Student: The target is a bacterial SnoaL-like domain-containing protein: MTTQTAIKNKTSIKAFFKALENENIDTIVDLFAEDAKHINPYHSGIFPEGATTKEGIRNYWTPVFPNFDGMHFSIEELYAMEDPNIIFVKYTGTINLKNNAGIYSNNYYSTFKFDNTGKIKEYVEIFNPIVAARGFGLLDKIK

The starting nanobody, numbered sequentially like the target, is: DVQLQASGGGSVQAGGSLRLSCVASQNISRFKALGWYRQVPGSQRERVALILGDSIKYAGSVEGRFTISRDNAKNSIYLQMNNLKPEDSAVYYCRAADRRVYWGQGTQVTVSS

Predicted structure:
Amino acid sequence: MTTQTAIKNKTSIKAFFKALENENIDTIVDLFAEDAKHINPYHSGIFPEGATTKEGIRNYWTPVFPNFDGMHFSIEELYAMEDPNIIFVKYTGTINLKNNAGIYSNNYYSTFKFDNTGKIKEYVEIFNPIVAARGFGLLDKIK
Amino acid sequence: DVQLQASGGGSVQAGGSLRLSCVASQNISRFKALGWYRQVPGSQRERVALILGDSIKYAGSVEGRFTISRDNAKNSIYLQMNNLKPEDSAVYYCRAADRRVYWGQGTQVTVSS
């Protein structure tokens, strides 16, 4: 595994966040392998557990974007691990919500695992679920 | 508490220009979002322009004609409005947001045919 592999994978991650900011579902889905997984270990029974397959990932994001009126991600740290097909990302996300619901913002930690063709095979998204529940008006779901 | 004072509204002929200003009582660098919204009677406030982190978003109806900017040293947010149309007539509100949302008092823009 080489420095070029890490650079390519980091470039794909930057493209993923840019595609999210642009709400470009086709571009998002194209970055994933056919059998890819999106995993939310801290879904907390309130948020989706994740998605499987390209089409599952499309179906994950399609209903989400209509609620947003502006989205920005700031990558703070982007590290290739000893295996350059595993990338760790520390970032913040900020979303302007529709209907005067204010600003949702959170700190995120994610790992991306790439296959040998440069597609994302596994995306683990870690967010603070209390912050997310507050930001999306779901605190009532946390009893 | 944060106070926002909007100014620069007025009456102008179609095709004209106006520059709105909004002065904050605190450093605007603390806010995650800075923006301009507008409202016509009977409607909800709608986003016109938004600075969100280091990205800028515009409503489709104003893109290419309006420019949002900020001056952190003056704690100020601006909206340069060019090629104004009668449908741009509204009360314009500046907005600053972090976890809380703060609104200015509004400034009237009236564009005549």

Tutor: All structures and binding outcomes here are computed predictions, not measurements.

Student: Would Ala33→Tyr with Leu52→Thr make the binder better?

Tutor: Probably not; it looks far worse. The binder's Ala33, in CDR1, rests against target Ile103, while Leu52, in CDR2, covers target Gly70, Met71, His72 and Thr94. The mutant has no reliable placement. Tyrosine may crowd its site, or threonine may supply too little nonpolar surface.

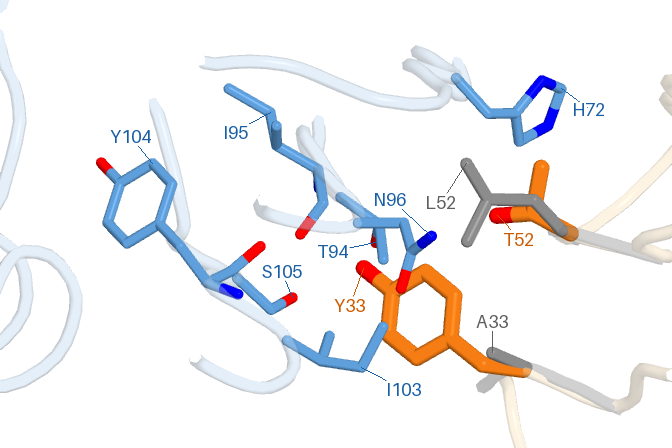
Ala33→Tyr and Leu52→Thr overlaid on the earlier pose near target His72, Thr94 and Ile103, with old side chains gray, new ones orange and target residues blue. Only one of the repeated predictions is pictured each time, with dashes for its possible hydrogen bonds; the description keeps to bonds found in a majority of the models.

Student: How does Leu50→Asn with Asp98→Ile alter recognition of the target?

Tutor: Predicted recognition worsens. Leu50 in CDR2 leans on target Asn96, and Asp98 in CDR3 only grazes target Ile103. The mutant's docking is uncertain. Losing leucine's nonpolar packing could be responsible, but the mutations aren't separated.

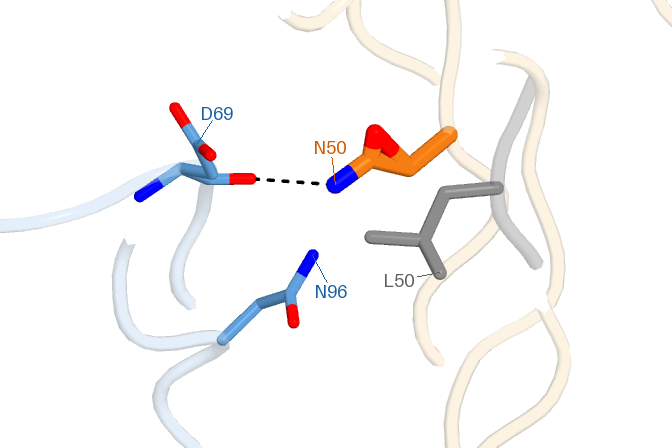
Leu50→Asn beside target Asp69 and Asn96.

Student: Does Ala33→Thr with Leu50→Lys represent an improvement?

Tutor: No, a large predicted regression. The original residues meet target Ile103 and Asn96 respectively, and the mutant finds no convincing pose. A branched threonine might fit poorly, or burying lysine's charge might be costly.

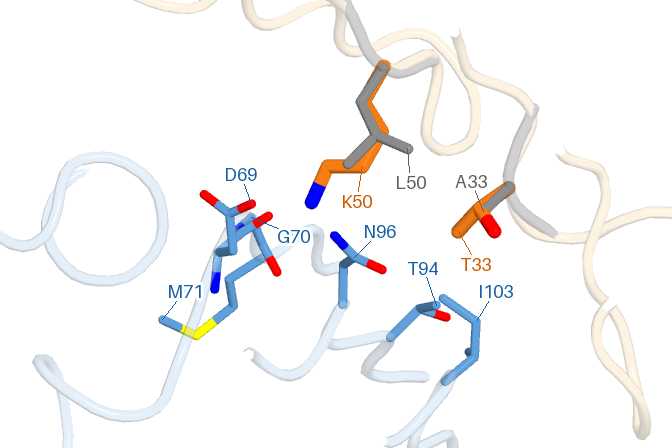
Leu50→Lys and Ala33→Thr overlaid on the earlier pose near target Asp69, Asn96 and Ile103.

Student: Does Leu52→Trp with Gly53→Asp enhance binding?

Tutor: No, it sharply reduces predicted binding. Leu52 lies along the target strand from Gly70 to His72, which neighbouring Gly53 just brushes. The new arrangement is unresolved; a bulky ring or an added charge could disturb that fit.

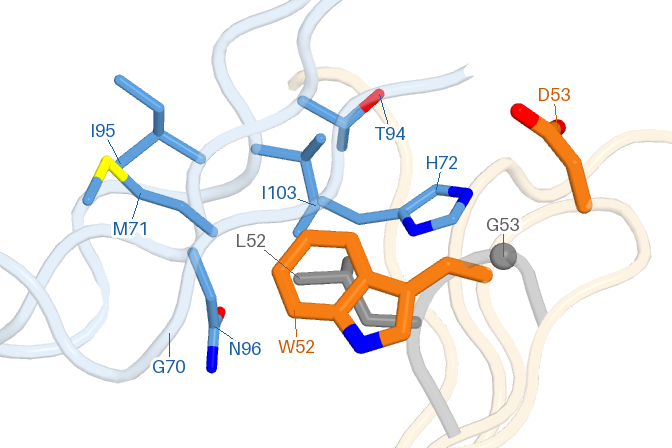
Leu52→Trp and Gly53→Asp near target Gly70, Met71, His72 and Thr94.

Student: What is the impact of Ala97→Arg on binding strength?

Tutor: Predicted strength falls steeply. Ala97 in CDR3 sets its methyl group against target Ile103. With arginine there is no dependable pose, suggesting that a long, charged side chain doesn't suit this nonpolar spot.

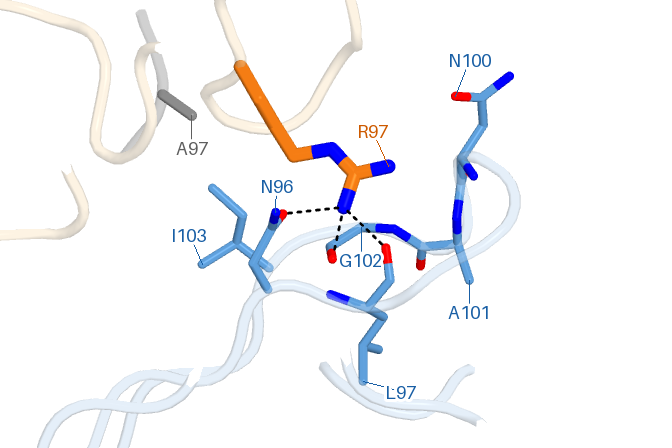
Ala97→Arg near target Asn96, Ala101 and Ile103.

Student: Does binding survive Leu50→Phe intact?

Tutor: No, it is predicted to weaken. Leucine's contact with target Asn96 gives way to an uncertain pose. Phenylalanine is also hydrophobic, so shape probably matters here too.

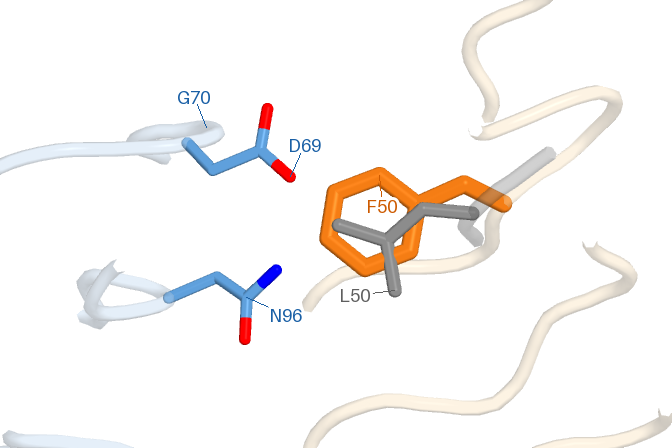
Leu50→Phe beside target Asp69, Gly70 and Asn96.

Student: Would Asp54→Gly with Arg95→Ile make the binder better?

Tutor: Probably not; it looks worse. Asp54 in CDR2 hydrogen-bonds to target His72, and Arg95 in CDR3 to target Asn96. The mutant can't be placed with confidence. Isoleucine's side chain offers no hydrogen bond, and glycine may loosen the loop.

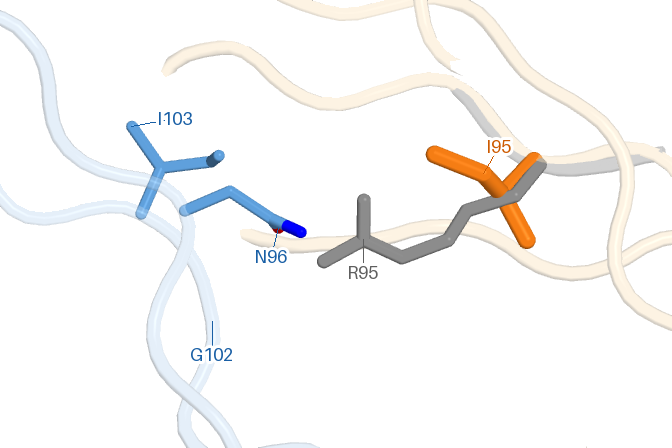
Arg95→Ile overlaid on the earlier pose near target Asn96, Gly102 and Ile103.

Student: How does Leu52→Phe with Ala97→Val alter recognition?

Tutor: Predicted recognition worsens greatly. Both mutations enlarge side chains already touching the target, Leu52 around Met71 and Ala97 at Ile103. No clear pose emerges, perhaps because one site or both lack spare room.

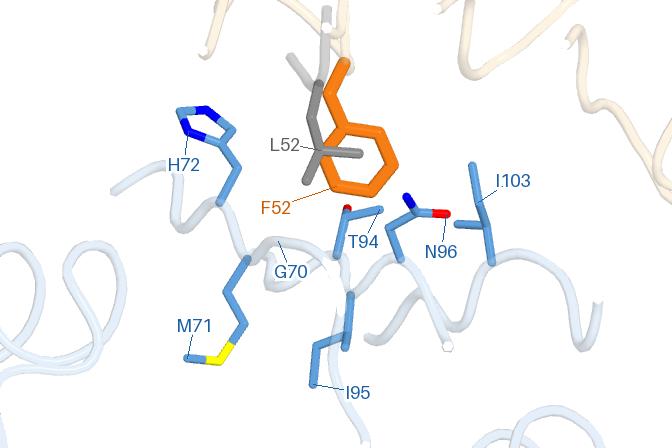
Leu52→Phe near target Gly70, Met71, His72 and Thr94.

Student: Is Lys32→Gly with Arg99→Ser an improvement?

Tutor: No, a predicted regression, with uncertain docking. Lys32 in CDR1 lies against target Thr94 and Ser105 and hydrogen-bonds to the serine. Arg99 in CDR3 sits near the like-charged target Arg134. Losing the lysine may outweigh any relief from repulsion.

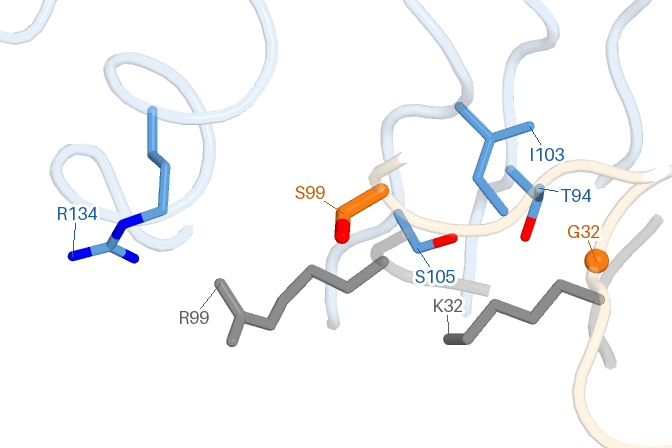
Lys32→Gly and Arg99→Ser with target Thr94, Ser105 and Arg134.

Student: Does Leu52→His enhance binding?

Tutor: No, predicted binding drops heavily, and the pose becomes unreliable. This mutation stands alone, so position 52 itself is sensitive. A flat, polar ring seems a poor substitute for leucine across target Gly70, Met71, His72 and Thr94.

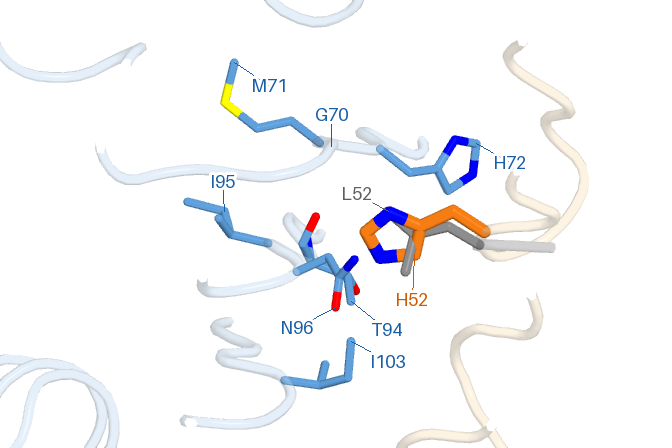
Leu52→His near target Gly70, Met71, His72 and Thr94.

Student: What impact does Arg100→Leu have on binding strength?

Tutor: Predicted strength increases, and this mutant becomes the current lead. Neither residue at this CDR3 position keeps steady contact with the target, so contacts don't explain the gain. An effect on loop shape or overall charge is possible.

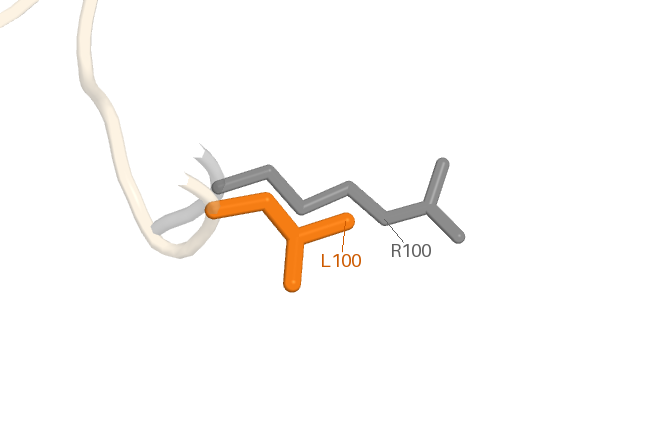
Arg100→Leu, with no target residue close enough to be drawn.

Student: Does the current lead's binding survive Arg95→Leu intact?

Tutor: No, it weakens greatly in the prediction, leaving no trustworthy pose. Like isoleucine earlier, leucine can't reproduce arginine's hydrogen bond to target Asn96. Its failure on its own points to a need for a long hydrogen-bond donor here.

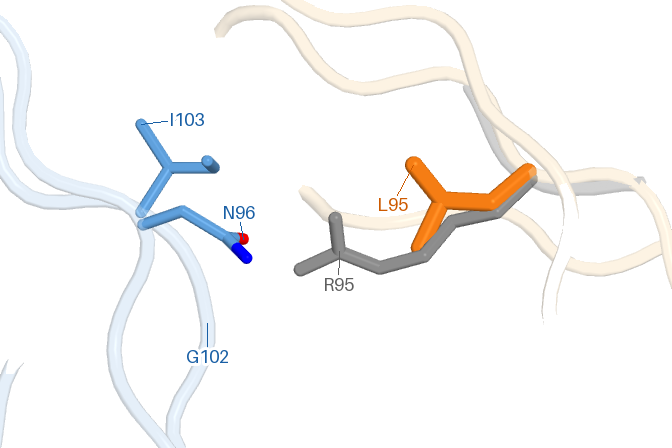
Arg95→Leu overlaid on the earlier pose near target Asn96, Gly102 and Ile103.

Student: Would Leu52→Tyr with Asp54→Arg make the binder better?

Tutor: Probably not; it looks far worse, and its placement is doubtful. In the current lead, Asp54 bonds to target His72 through its backbone, which arginine could in principle preserve. I suspect the ring replacing Leu52 against that strand, though the charge reversal may contribute.

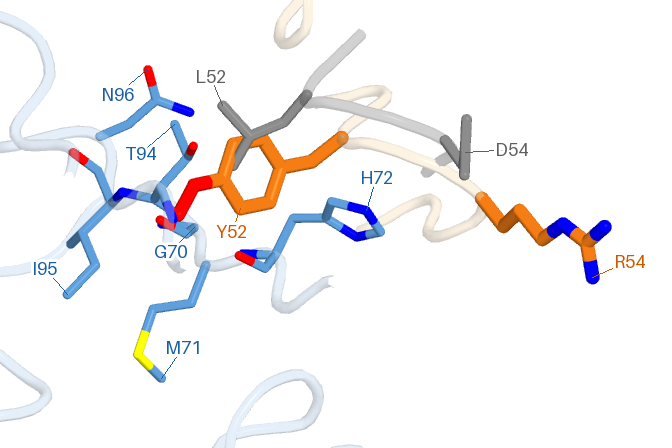
Leu52→Tyr and Asp54→Arg near target Gly70, Met71 and His72.

Student: How does Ser55→Arg with Arg99→Glu alter recognition?

Tutor: Predicted recognition improves, making this the current lead. Ser55 in CDR2 only skims target His72, whereas arginine reaches a target helix, lying against Glu21 and hydrogen-bonding to the backbones of Glu21 and Met71. Glu99 removes the like-charge pairing with target Arg134 and lightly touches Ile103.

Elsewhere, the binder's Lys57 gains a salt bridge to target Asp69, Tyr37 meets target Ala101, and Arg95 bonds to that alanine's backbone, while Ala33 leaves target Ile103. Either mutation, or both, could drive the gain.

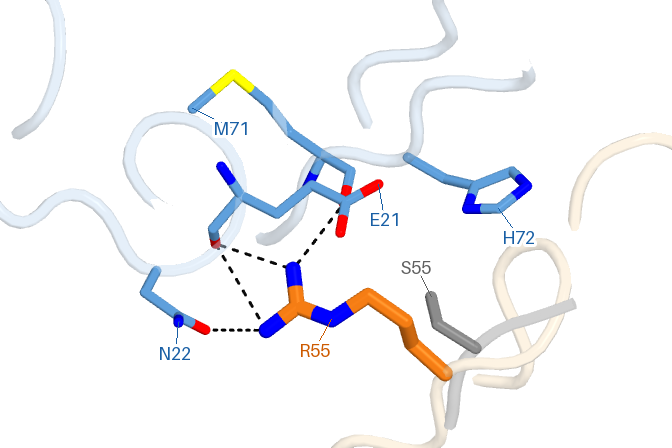
Ser55→Arg with target Glu21, Asn22, Met71 and His72.

Student: Does Val101→Ile represent an improvement?

Tutor: No; predicted binding is about the same, so the current lead keeps valine. Both side chains at this CDR3 position nestle against target Gly102 and Ile103, and the extra carbon apparently adds little.

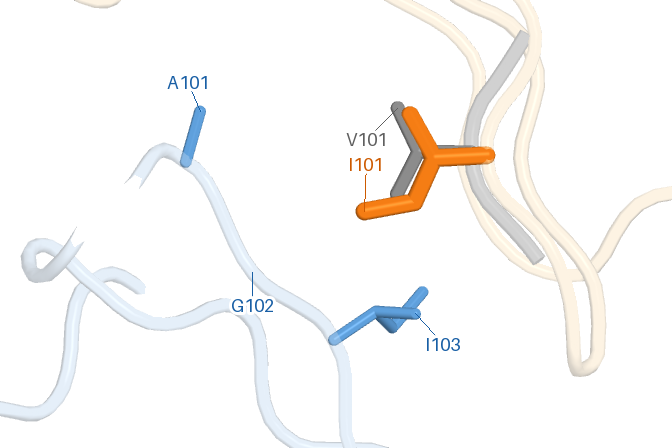
Val101→Ile beside target Ala101, Gly102 and Ile103.

Student: Does Gly53→Phe with Arg55→Lys enhance binding?

Tutor: Yes, it enhances predicted binding, and both mutations join the current lead. Where glycine hardly reaches target His72, phenylalanine lies against His72 and Thr94, and Leu52 gives up its Thr94 contact. Lys55 trades arginine's backbone bonds for a salt bridge with target Glu21, despite the positive target Lys18 nearby. The ring's added surface and the charge pair are both plausible contributors.

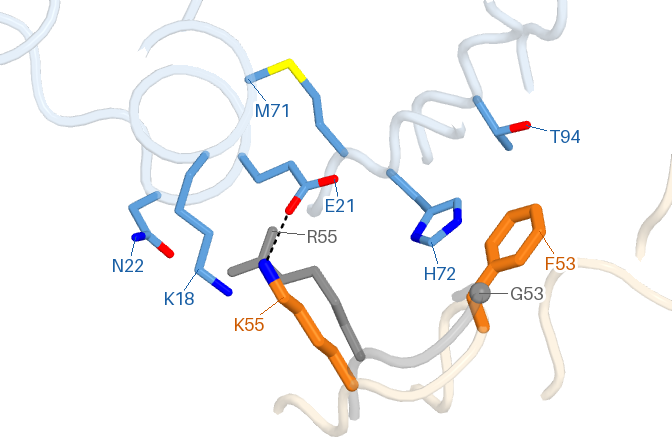
Gly53→Phe and Arg55→Lys with target Lys18, Glu21, His72 and Thr94.

Student: What is the impact of Lys32→Ala with Leu52→Ile?

Tutor: Predicted binding strength decreases sharply, with no settled pose. Alanine can't supply Lys32's hydrogen bond to target Ser105 and offers little to target Thr94. Isoleucine branches closer to the backbone than leucine and may sit badly on target Gly70 to His72.

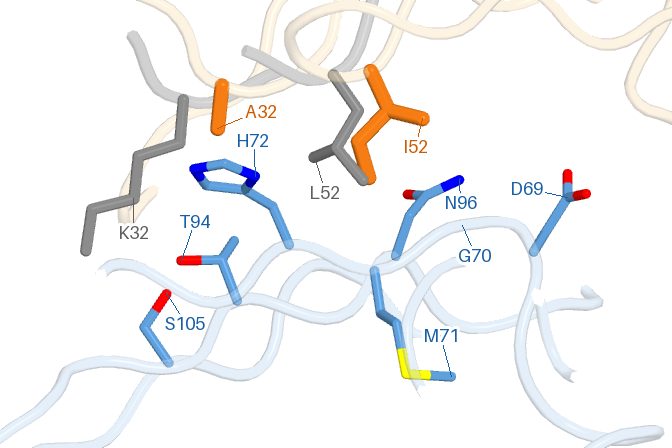
Leu52→Ile and Lys32→Ala near target Gly70, His72, Thr94 and Ser105.

Student: Does binding survive Lys32→Ala with Lys55→Ser intact?

Tutor: No, it is predicted to weaken greatly. Neither short replacement holds on to the target, so the links to its Thr94, Ser105 and Glu21 disappear. The binder's Tyr37 also loses target Ala101, and Arg95 loses its bonds to the backbones of target Ala101 and Gly102. The lysines may help seat the wider interface, though their shares aren't separable.

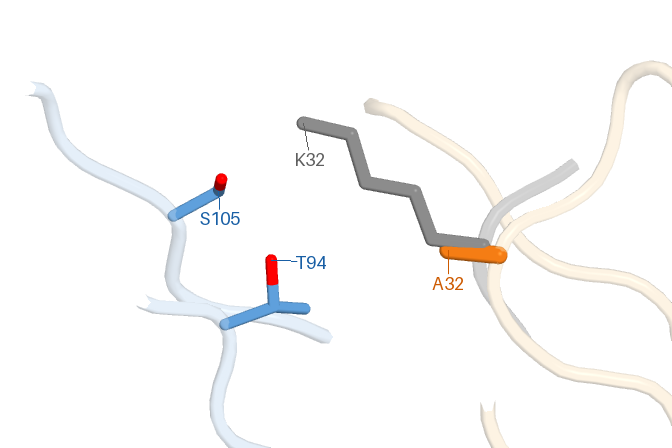
Lys32→Ala beside target Thr94 and Ser105.

Student: Which design is best overall?

Tutor: The one carrying Gly53→Phe, Ser55→Lys, Arg99→Glu and Arg100→Leu. It is predicted to bind far better than the start, with a confidently modelled interface.

Its sequence is: DVQLQASGGGSVQAGGSLRLSCVASQNISRFKALGWYRQVPGSQRERVALILFDKIKYAGSVEGRFTISRDNAKNSIYLQMNNLKPEDSAVYYCRAADELVYWGQGTQVTVSS

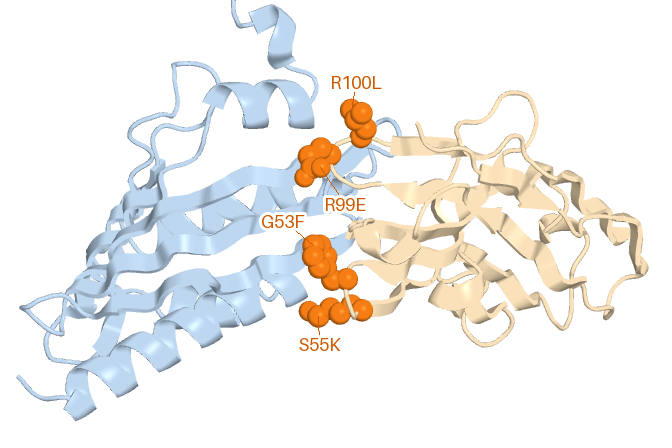
The final complex, with the target pale blue, the binder pale orange and side chains that differ from the start as orange spheres.

Student: What does this target want from a binder?

Tutor: The predictions favor closely fitted nonpolar side chains: Leu52 on target Gly70 to His72, Leu50 on Asn96, small Ala97 on Ile103, and valine or isoleucine at 101 against Gly102 and Ile103. An aromatic ring fits at binder position 53, over target His72 and Thr94.

They also favor long, positive side chains: Arg95 bonding to target Asn96 and the Ala101 and Gly102 backbones, Lys32 to Ser105, and lysine or arginine at 55 reaching Glu21. In the model, the binder's Lys57 and framework Arg47 pair with target Asp69, while framework Tyr37 bonds to target Asn96 and joins Trp103 against target Ala101, though none of these is tested by mutation. The best design also drops the positive charges at 99 and 100, with only Leu100's benefit isolated.

Avoid replacing Leu50 or Leu52, enlarging Ala97, making position 95 nonpolar or shortening Lys32. Every mutant with such a change is predicted to bind worse, although the evidence on Lys32 comes only from paired mutations.